Mutations in a minibinder designed against SoxS

The target is the regulatory protein SoxS from Alphaproteobacteria.

Target sequence, possibly a single domain: MRRLNVAGALVGSALLAGLSALPTPGTAAELIMVEQPGCSWCMVWNEEIGVAYPKTDEGKRAPLRRVDITDGWPEDLDNIQRERLTPTFILLEDGEEIARLRGYPGEHFFWPLLSDMLEQLEEHRKSGS

Starting binder sequence: QKPRLYREGNRPVFEMADGTRYRILADVDDPDAMVNFDFTTGTATIFYSDGTETEVPFERLPQ

Predicted starting complex, target first:
Amino acid sequence: MRRLNVAGALVGSALLAGLSALPTPGTAAELIMVEQPGCSWCMVWNEEIGVAYPKTDEGKRAPLRRVDITDGWPEDLDNIQRERLTPTFILLEDGEEIARLRGYPGEHFFWPLLSDMLEQLEEHRKSGS
Amino acid sequence: QKPRLYREGNRPVFEMADGTRYRILADVDDPDAMVNFDFTTGTATIFYSDGTETEVPFERLPQ
């Protein structure tokens, strides 16, 4: 093993802590939020959904990844159609787009619509796809 | 109050939680159009149902 000789035996725990923060047993889904500074409905989503999202079952199944379109489109998303309407939510599985929700329709409609997207993910997984 | 987007005639209006209102300076005849207000640039983008995009100014309305 060509391990880096790190000063202090406890640096391994810091490295392991970073790695152990990736619990992906059998799921590699993420929810992309396409956003930008000054976006009116992005601010509403952050306040109504975003604070709690990581703690929800939905948020644990599809952790949030923010993509600010003013920073340029990420290289690892080159196969995903770019989006200019913000916010837009793109559900990915292993870098493949499963579903997309353009715009934020308010809290009452967001959760059922996200549920429909997650159902499409489960159907995608069943088809061995 | 929750923020909301509604129409005054054919012009979309965004109302913030504090009651401040912003109106797009263009008629949007497409009822299915989606609108982004960008307060950093002071412009809004209209995403028409036919796929075209138009960038327009908006104005703050008096309280």
């Amino acid at each position: 093993m060509r391990r880096l000789n790190v000063a202090g035996a406890l640096v391994g725990s810091a490295l392991l802590a970073g790695l152990s923060a990736l619990p992906t047993p059998g799921t590699a889904a993420e929810l992309i939020m396409v956003e930008q500074p000054g976006c009116s409905w992005c601010m509403v989503w952050n306040e109504e959904i975003g604070v709690a999202y990581p703690k929800t079952d939905e948020g644990k199944r599809a952790p949030l990844r923010r993509v600010d379109i003013t920073d340029g489109w990420p290289e690892d998303l080159d196969n995903i159609q770019r989006e200019r309407l913000t916010p837009t939510f793109i559900l990915l599985e292993d870098g493949e787009e499963i579903a997309r929700l353009r715009g934020y329709p308010g809290e009452h409609f967001f959760w059922p619509l996200l549920s429909d997207m997650l159902e499409q993910l489960e159907e995608h997984r069943k088809s061995g796809s | 109050q929750k923020p909301r987007l509604y129409r005054e005639g054919n012009r979309p209006v965004f109302e913030m939680a504090d009651g401040t209102r912003y109106r797009i300076l263009a008629d949007v005849d497409d009822p299915d159009a989606m609108v982004n207000f960008d307060f950093t640039t002071g412009t809004a983008t209209i995403f028409y149902s036919d796929g075209t995009e138009t960038e327009v100014p908006f104005e703050r309305l008096p309280q």

Every structure and every effect on binding described here is a computational prediction, not a measurement.

1. The mutation p.Phe37Leu is expected to help, and it becomes the running best. In the binder's fourth strand, Phe37 forms a backbone hydrogen bond with target Ser40, whereas leucine makes no consistent contact. Elsewhere, binder Met34 now meets target Arg102 and binder Glu55 pairs with target Arg84, so the smaller side chain may let the binder settle differently.

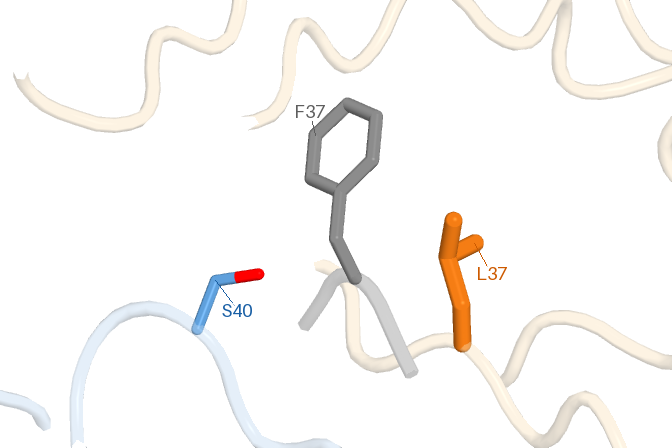
Close-up of p.Phe37Leu beside target Ser40, with the old side chain gray, the new one orange and the target blue. These views use one predicted model apiece and draw its polar contacts as dashes; only those that persist from model to model count as bonds in the text.

2. With p.Phe47Met, the change is expected to hurt badly. Phe47, in the binder's fifth strand, rests against target Arg84 and Leu85, and with methionine the binder cannot be placed reliably. A flexible chain is probably a poor substitute for the broad, flat ring.

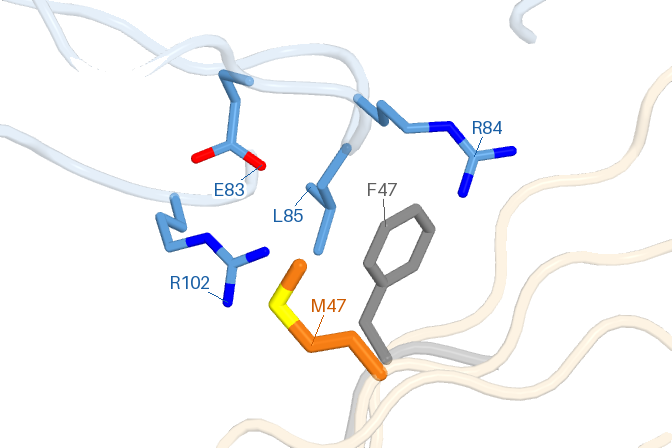
Mutation p.Phe47Met, overlaid on the earlier pose, with target Glu83, Arg84, Leu85 and Arg102.

3. The variant p.Pro3Met is expected to hurt severely. In the running best, binder loop residue Pro3 lies against target Trp41 and Val44, while the variant has no dependable bound arrangement. Proline's compact, rigid ring may hold this loop in a shape that fits.

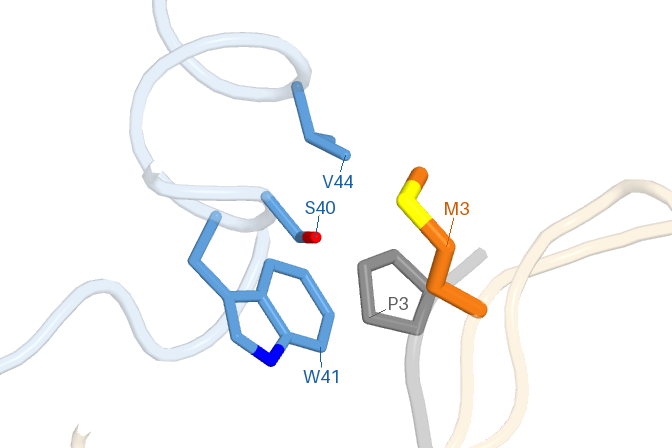
Mutation p.Pro3Met on the earlier pose, with target Ser40, Trp41 and Val44.

4. Reversing a charge with p.Lys2Glu is expected to make little difference, and lysine stays. Binder loop residue Lys2 touches target Trp41 and forms a salt bridge with target Glu48, while glutamate finds no lasting partner. Those lysine contacts therefore seem to contribute little.

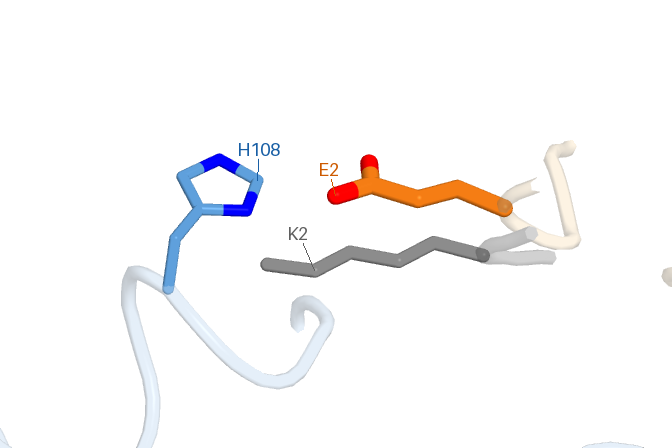
Mutation p.Lys2Glu with target His108, the old binder overlaid on the new pose.

5. In the fourth strand, p.Asn36Phe is expected to hurt greatly. Binder Asn36 sits against target Thr86 and hydrogen bonds to its backbone. Phenylalanine is bulkier and its side chain cannot make that bond, which may be why no credible complex emerges.

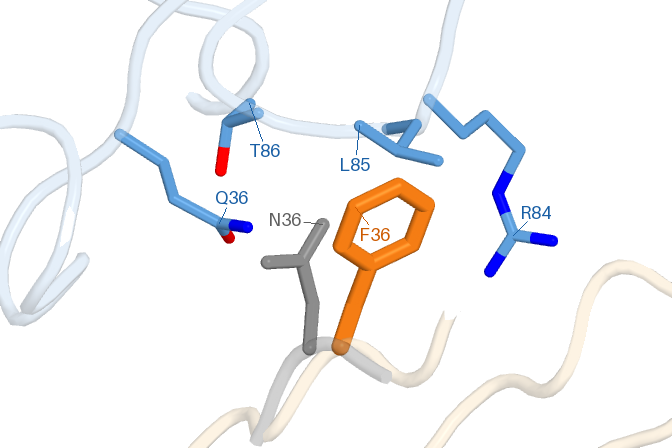
Mutation p.Asn36Phe on the earlier pose, with target Gln36, Arg84, Leu85 and Thr86.

6. At the same position, p.Asn36Trp is expected to hurt badly. The hydrogen-bonded fit against target Thr86 again gives way to an uncertain placement. Together, the two aromatic replacements suggest that this spot suits a small polar side chain.

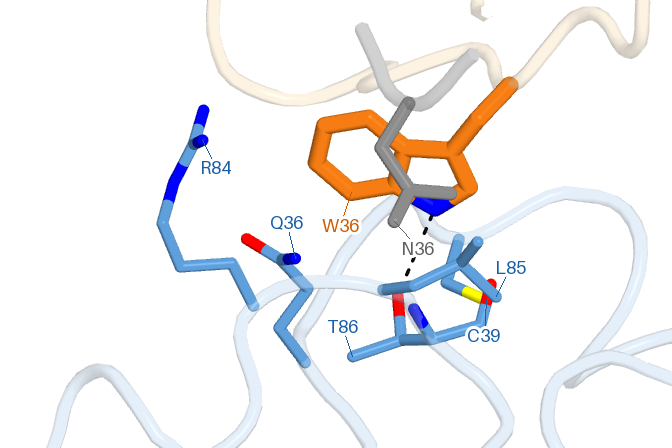
Mutation p.Asn36Trp with target Gln36, Cys39, Arg84, Leu85 and Thr86.

7. The mutation p.Asp38Ile is expected to help greatly and is carried forward. Binder Asp38, in the fourth strand, has no stable partner, whereas isoleucine nestles against target Gln36 and Cys39. Binder Leu37 gains a backbone hydrogen bond to target Ser40, and binder Thr40 closes onto target Pro37 and Gly38, although the two contacts gained in variant 1 disappear. A branched, nonpolar residue that favors strands plausibly covers this target loop better than a charge that is costly to bury.

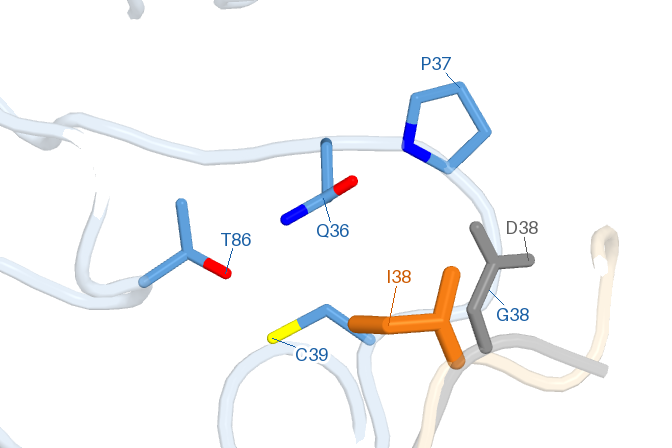
Mutation p.Asp38Ile with target Gln36, Pro37, Gly38, Cys39 and Thr86, the old binder overlaid on the new pose.

8. In the second strand, p.Phe14Leu is expected to hurt severely. Binder Phe14 leans on target Ser40 and Trp41, and leucine leaves the docking unresolved. Hydrophobic character alone seems insufficient, perhaps because the target tryptophan is better matched by another ring.

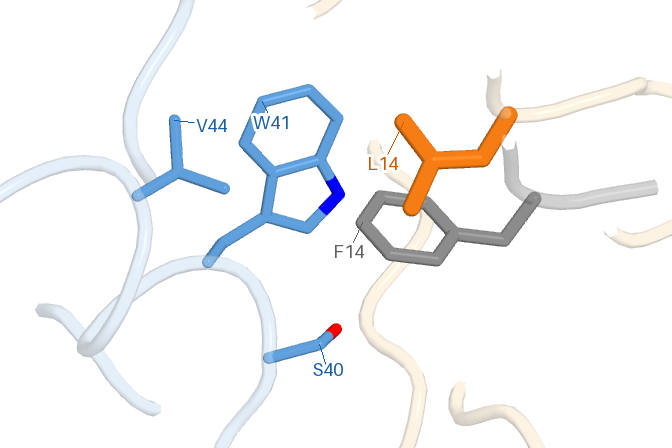
Mutation p.Phe14Leu with target Ser40, Trp41 and Val44.

9. The pair p.Leu5Met/p.Leu37Met is expected to help, and both mutations join the running best. Binder position 5, in the first strand, only grazes target Trp41 before and after. Binder Met37 keeps the backbone hydrogen bonds to target Ser40 and adds packing against it. That makes position 37 a plausible source of the gain, but neither mutation is tested alone.

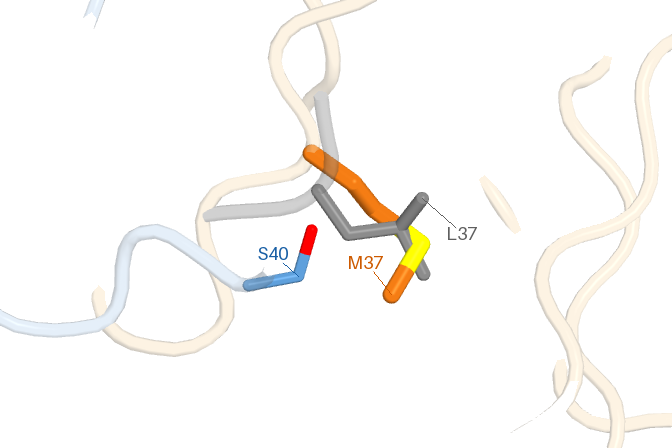
Mutation p.Leu37Met with target Ser40.

10. Combining p.Phe14Leu/p.Phe47Tyr is expected to hurt badly. Binder Leu14 keeps target Trp41 but loses Ser40, and binder Tyr47 keeps target Leu85 but loses Arg84. Binder Asn36 trades its packing against target Leu85 and Thr86 for hydrogen bonds to target Ser40, and the backbone of binder Val35 bonds to target Trp41, suggesting a shifted interface. Since Leu14 is already harmful in variant 8, the tyrosine's share is unclear.

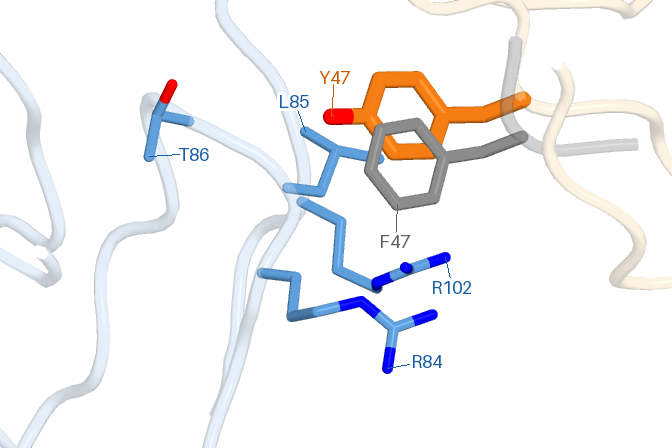
Mutation p.Phe47Tyr with target Arg84, Leu85, Thr86 and Arg102.

11. The variant p.Phe14Ser/p.Phe47Ile is expected to hurt greatly. It removes the rings that cover target Ser40 and Trp41 in one patch and target Arg84 and Leu85 in the other, and no trustworthy complex results. This fits a need for both rings without separating their effects.

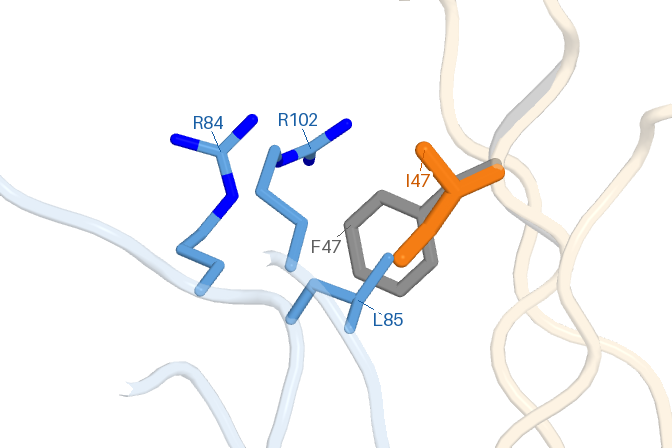
Mutation p.Phe47Ile on the earlier pose, with target Arg84, Leu85 and Arg102.

12. Restoring the starting residue with p.Met37Phe is expected to hurt severely. The backbone hydrogen bonds to target Ser40 survive, but methionine's packing there is gone. Binder Asn36 also stops packing against target Leu85 and Thr86, and binder Phe39 loses target Met43. As variant 1 suggests, a rigid ring here may keep the rest of the interface from seating well.

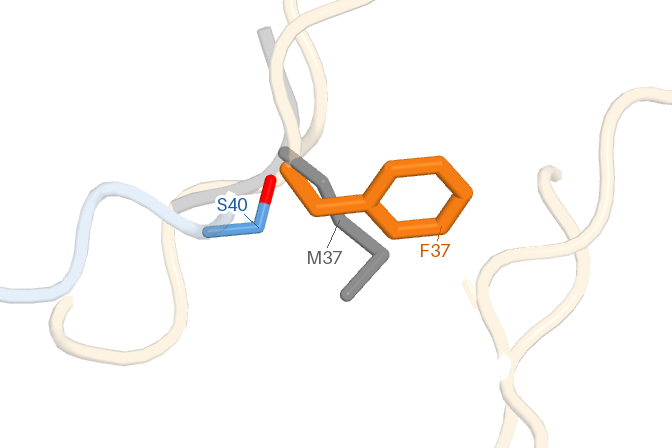
Mutation p.Met37Phe with target Ser40.

13. The pair p.Met34Gln/p.Met37Phe is expected to hurt. In the fourth strand, binder Gln34 retains methionine's contact with target Leu85 and adds a hydrogen bond to the backbone of target Arg102. Binder Phe37 again bonds to target Ser40 without packing against it, while binder Asn36 loses target Leu85 and binder Phe39 loses its packing against target Gly38. The setback is smaller than in variant 12, so glutamine may partly offset Phe37, though it is untested alongside Met37.

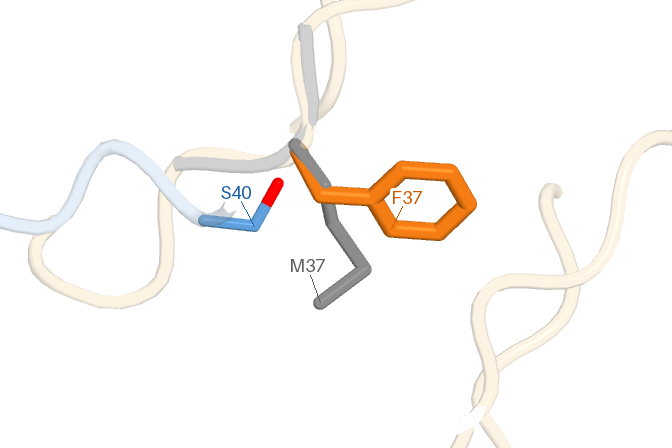
Mutation p.Met37Phe in the double variant, with target Ser40.

14. Near the binder's amino terminus, p.Pro3Phe is expected to hurt badly. Proline touches target Val44 in the running best, and with phenylalanine the binder's position becomes uncertain. As with methionine, extra hydrophobic bulk apparently cannot replace proline's shape.

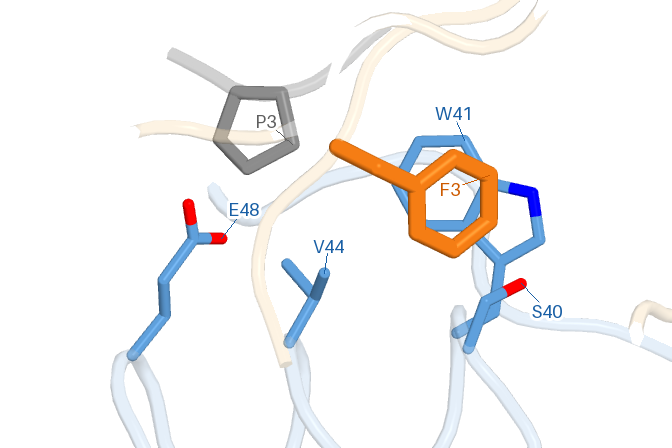
Mutation p.Pro3Phe on the earlier pose, with target Ser40, Trp41, Val44 and Glu48.

15. The mutation p.Phe47Leu is expected to hurt greatly. Without the ring against target Arg84 and Leu85, the binder has no convincing placement. Leucine and methionine are both hydrophobic, so their shared result points to the size and flatness of phenylalanine.

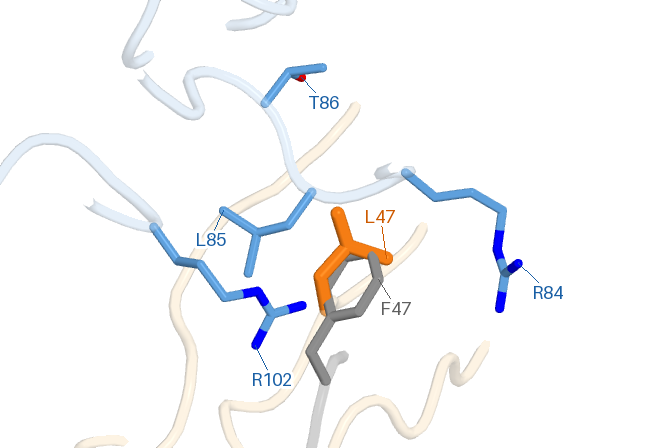
Mutation p.Phe47Leu on the earlier pose, with target Arg84, Leu85, Thr86 and Arg102.

16. The reversion p.Ile38Asp is expected to hurt severely. A charge replaces the nonpolar side chain lying against target Gln36 and Cys39, and the complex is no longer reliably modelled. This mirrors variant 7 and indicates that isoleucine still matters with the two new methionines present.

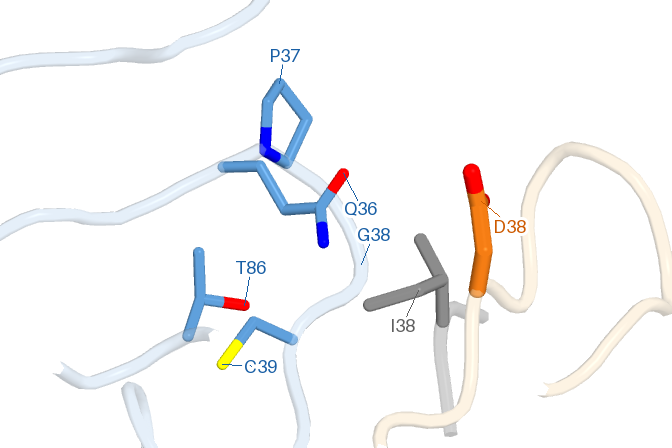
Mutation p.Ile38Asp with target Gln36, Pro37, Gly38, Cys39 and Thr86.

17. Changing two loop residues, p.Pro3Val/p.Phe39Leu, is expected to hurt badly. In the running best, binder Pro3 meets target Val44, while binder Phe39 covers target Gly38, Ser40 and Met43 and shares a backbone hydrogen bond with that glycine. The variant yields no clear binding mode, and either mutation or both could be responsible.

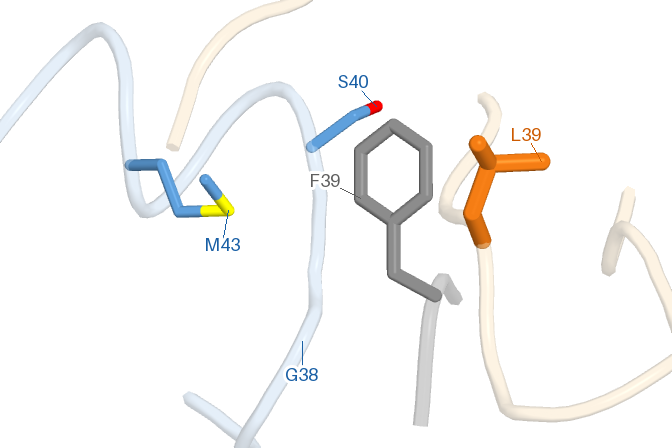
Mutation p.Phe39Leu on the earlier pose, with target Gly38, Ser40 and Met43.

18. Adding a hydroxyl through p.Phe39Tyr is expected to hurt greatly. Tyrosine keeps both the backbone bond to target Gly38 and the packing against target Gly38, Ser40 and Met43. The contacts do not explain the loss.

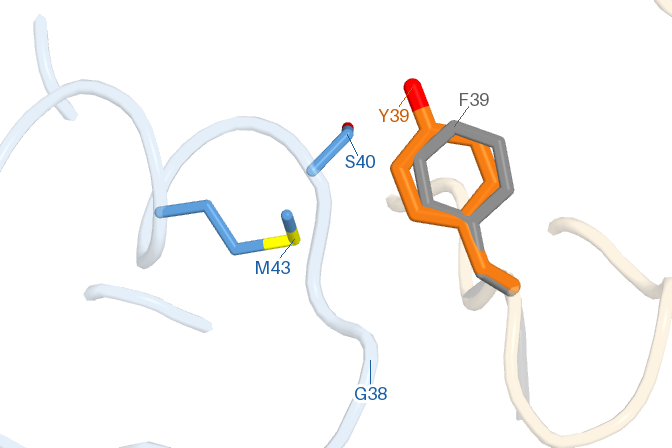
Mutation p.Phe39Tyr with target Gly38, Ser40 and Met43.

19. The pair p.Phe39Trp/p.Thr40Ile is expected to hurt severely. Binder Trp39 preserves phenylalanine's contacts. Next to it in the loop, binder Ile40 still touches target Pro37 but loses threonine's hydrogen bond to that residue's backbone and its packing against target Gly38. The missing hydroxyl may matter, but so may the larger ring, since variant 18 suffers with its contacts intact.

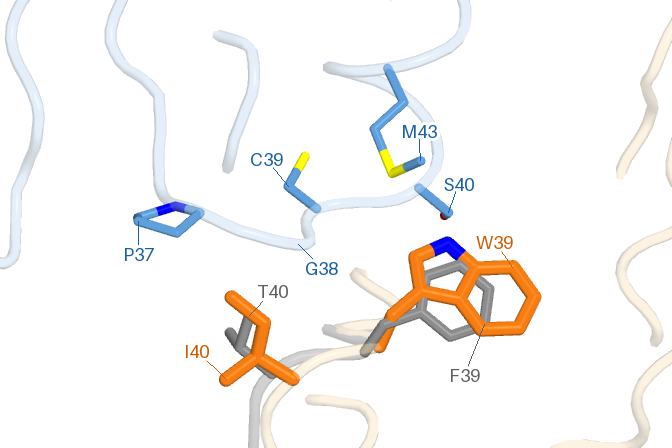
Mutations p.Phe39Trp/p.Thr40Ile with target Pro37, Gly38, Cys39, Ser40 and Met43.

The best design overall is variant 9, which carries p.Leu5Met/p.Phe37Met/p.Asp38Ile relative to the start. Together these mutations are expected to help greatly, and the interface is predicted with confidence.

Final binder sequence: QKPRMYREGNRPVFEMADGTRYRILADVDDPDAMVNMIFTTGTATIFYSDGTETEVPFERLPQ

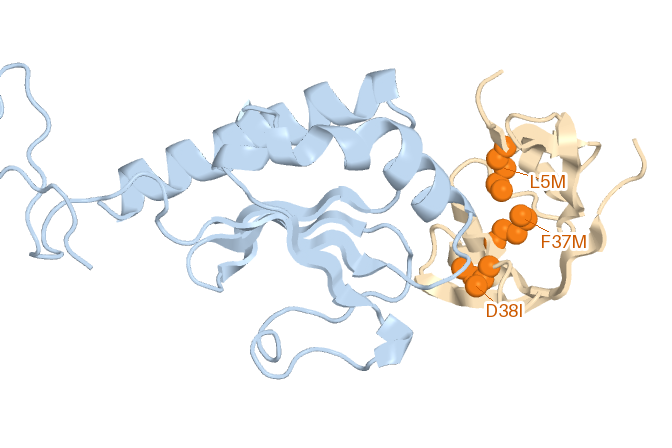
The final complex, with the target pale blue, the binder pale orange and side chains that differ from the start as orange spheres.

The predictions favor a binder whose fourth strand and following loop lie closely along target Gln36 to Ser40, held by backbone hydrogen bonds from binder positions 37 and 39. The clearest gain comes from nonpolar isoleucine in place of aspartate at binder position 38, against target Gln36 and Cys39. Binder position 37 does better with methionine or leucine than with phenylalanine. Binder position 39 favors phenylalanine, with even tyrosine poorly tolerated, and binder Thr40 supplies a hydrogen bond to the backbone of target Pro37, though its contribution is not isolated.

Around this segment, the predictions favor phenylalanine at binder position 14, against target Ser40 and Trp41, and at binder position 47, against target Arg84 and Leu85. They also favor the binder's small, polar Asn36 at target Thr86 and its compact Pro3 at target Val44. Binder Lys2 tolerates a charge reversal, while the salt bridge from binder Glu53 to target Arg84 is untested. The binder changes predicted to be worth avoiding are aliphatic replacements for the rings at positions 14 and 47, bulky residues at 3 and 36, phenylalanine at 37, aspartate at 38 and tyrosine at 39.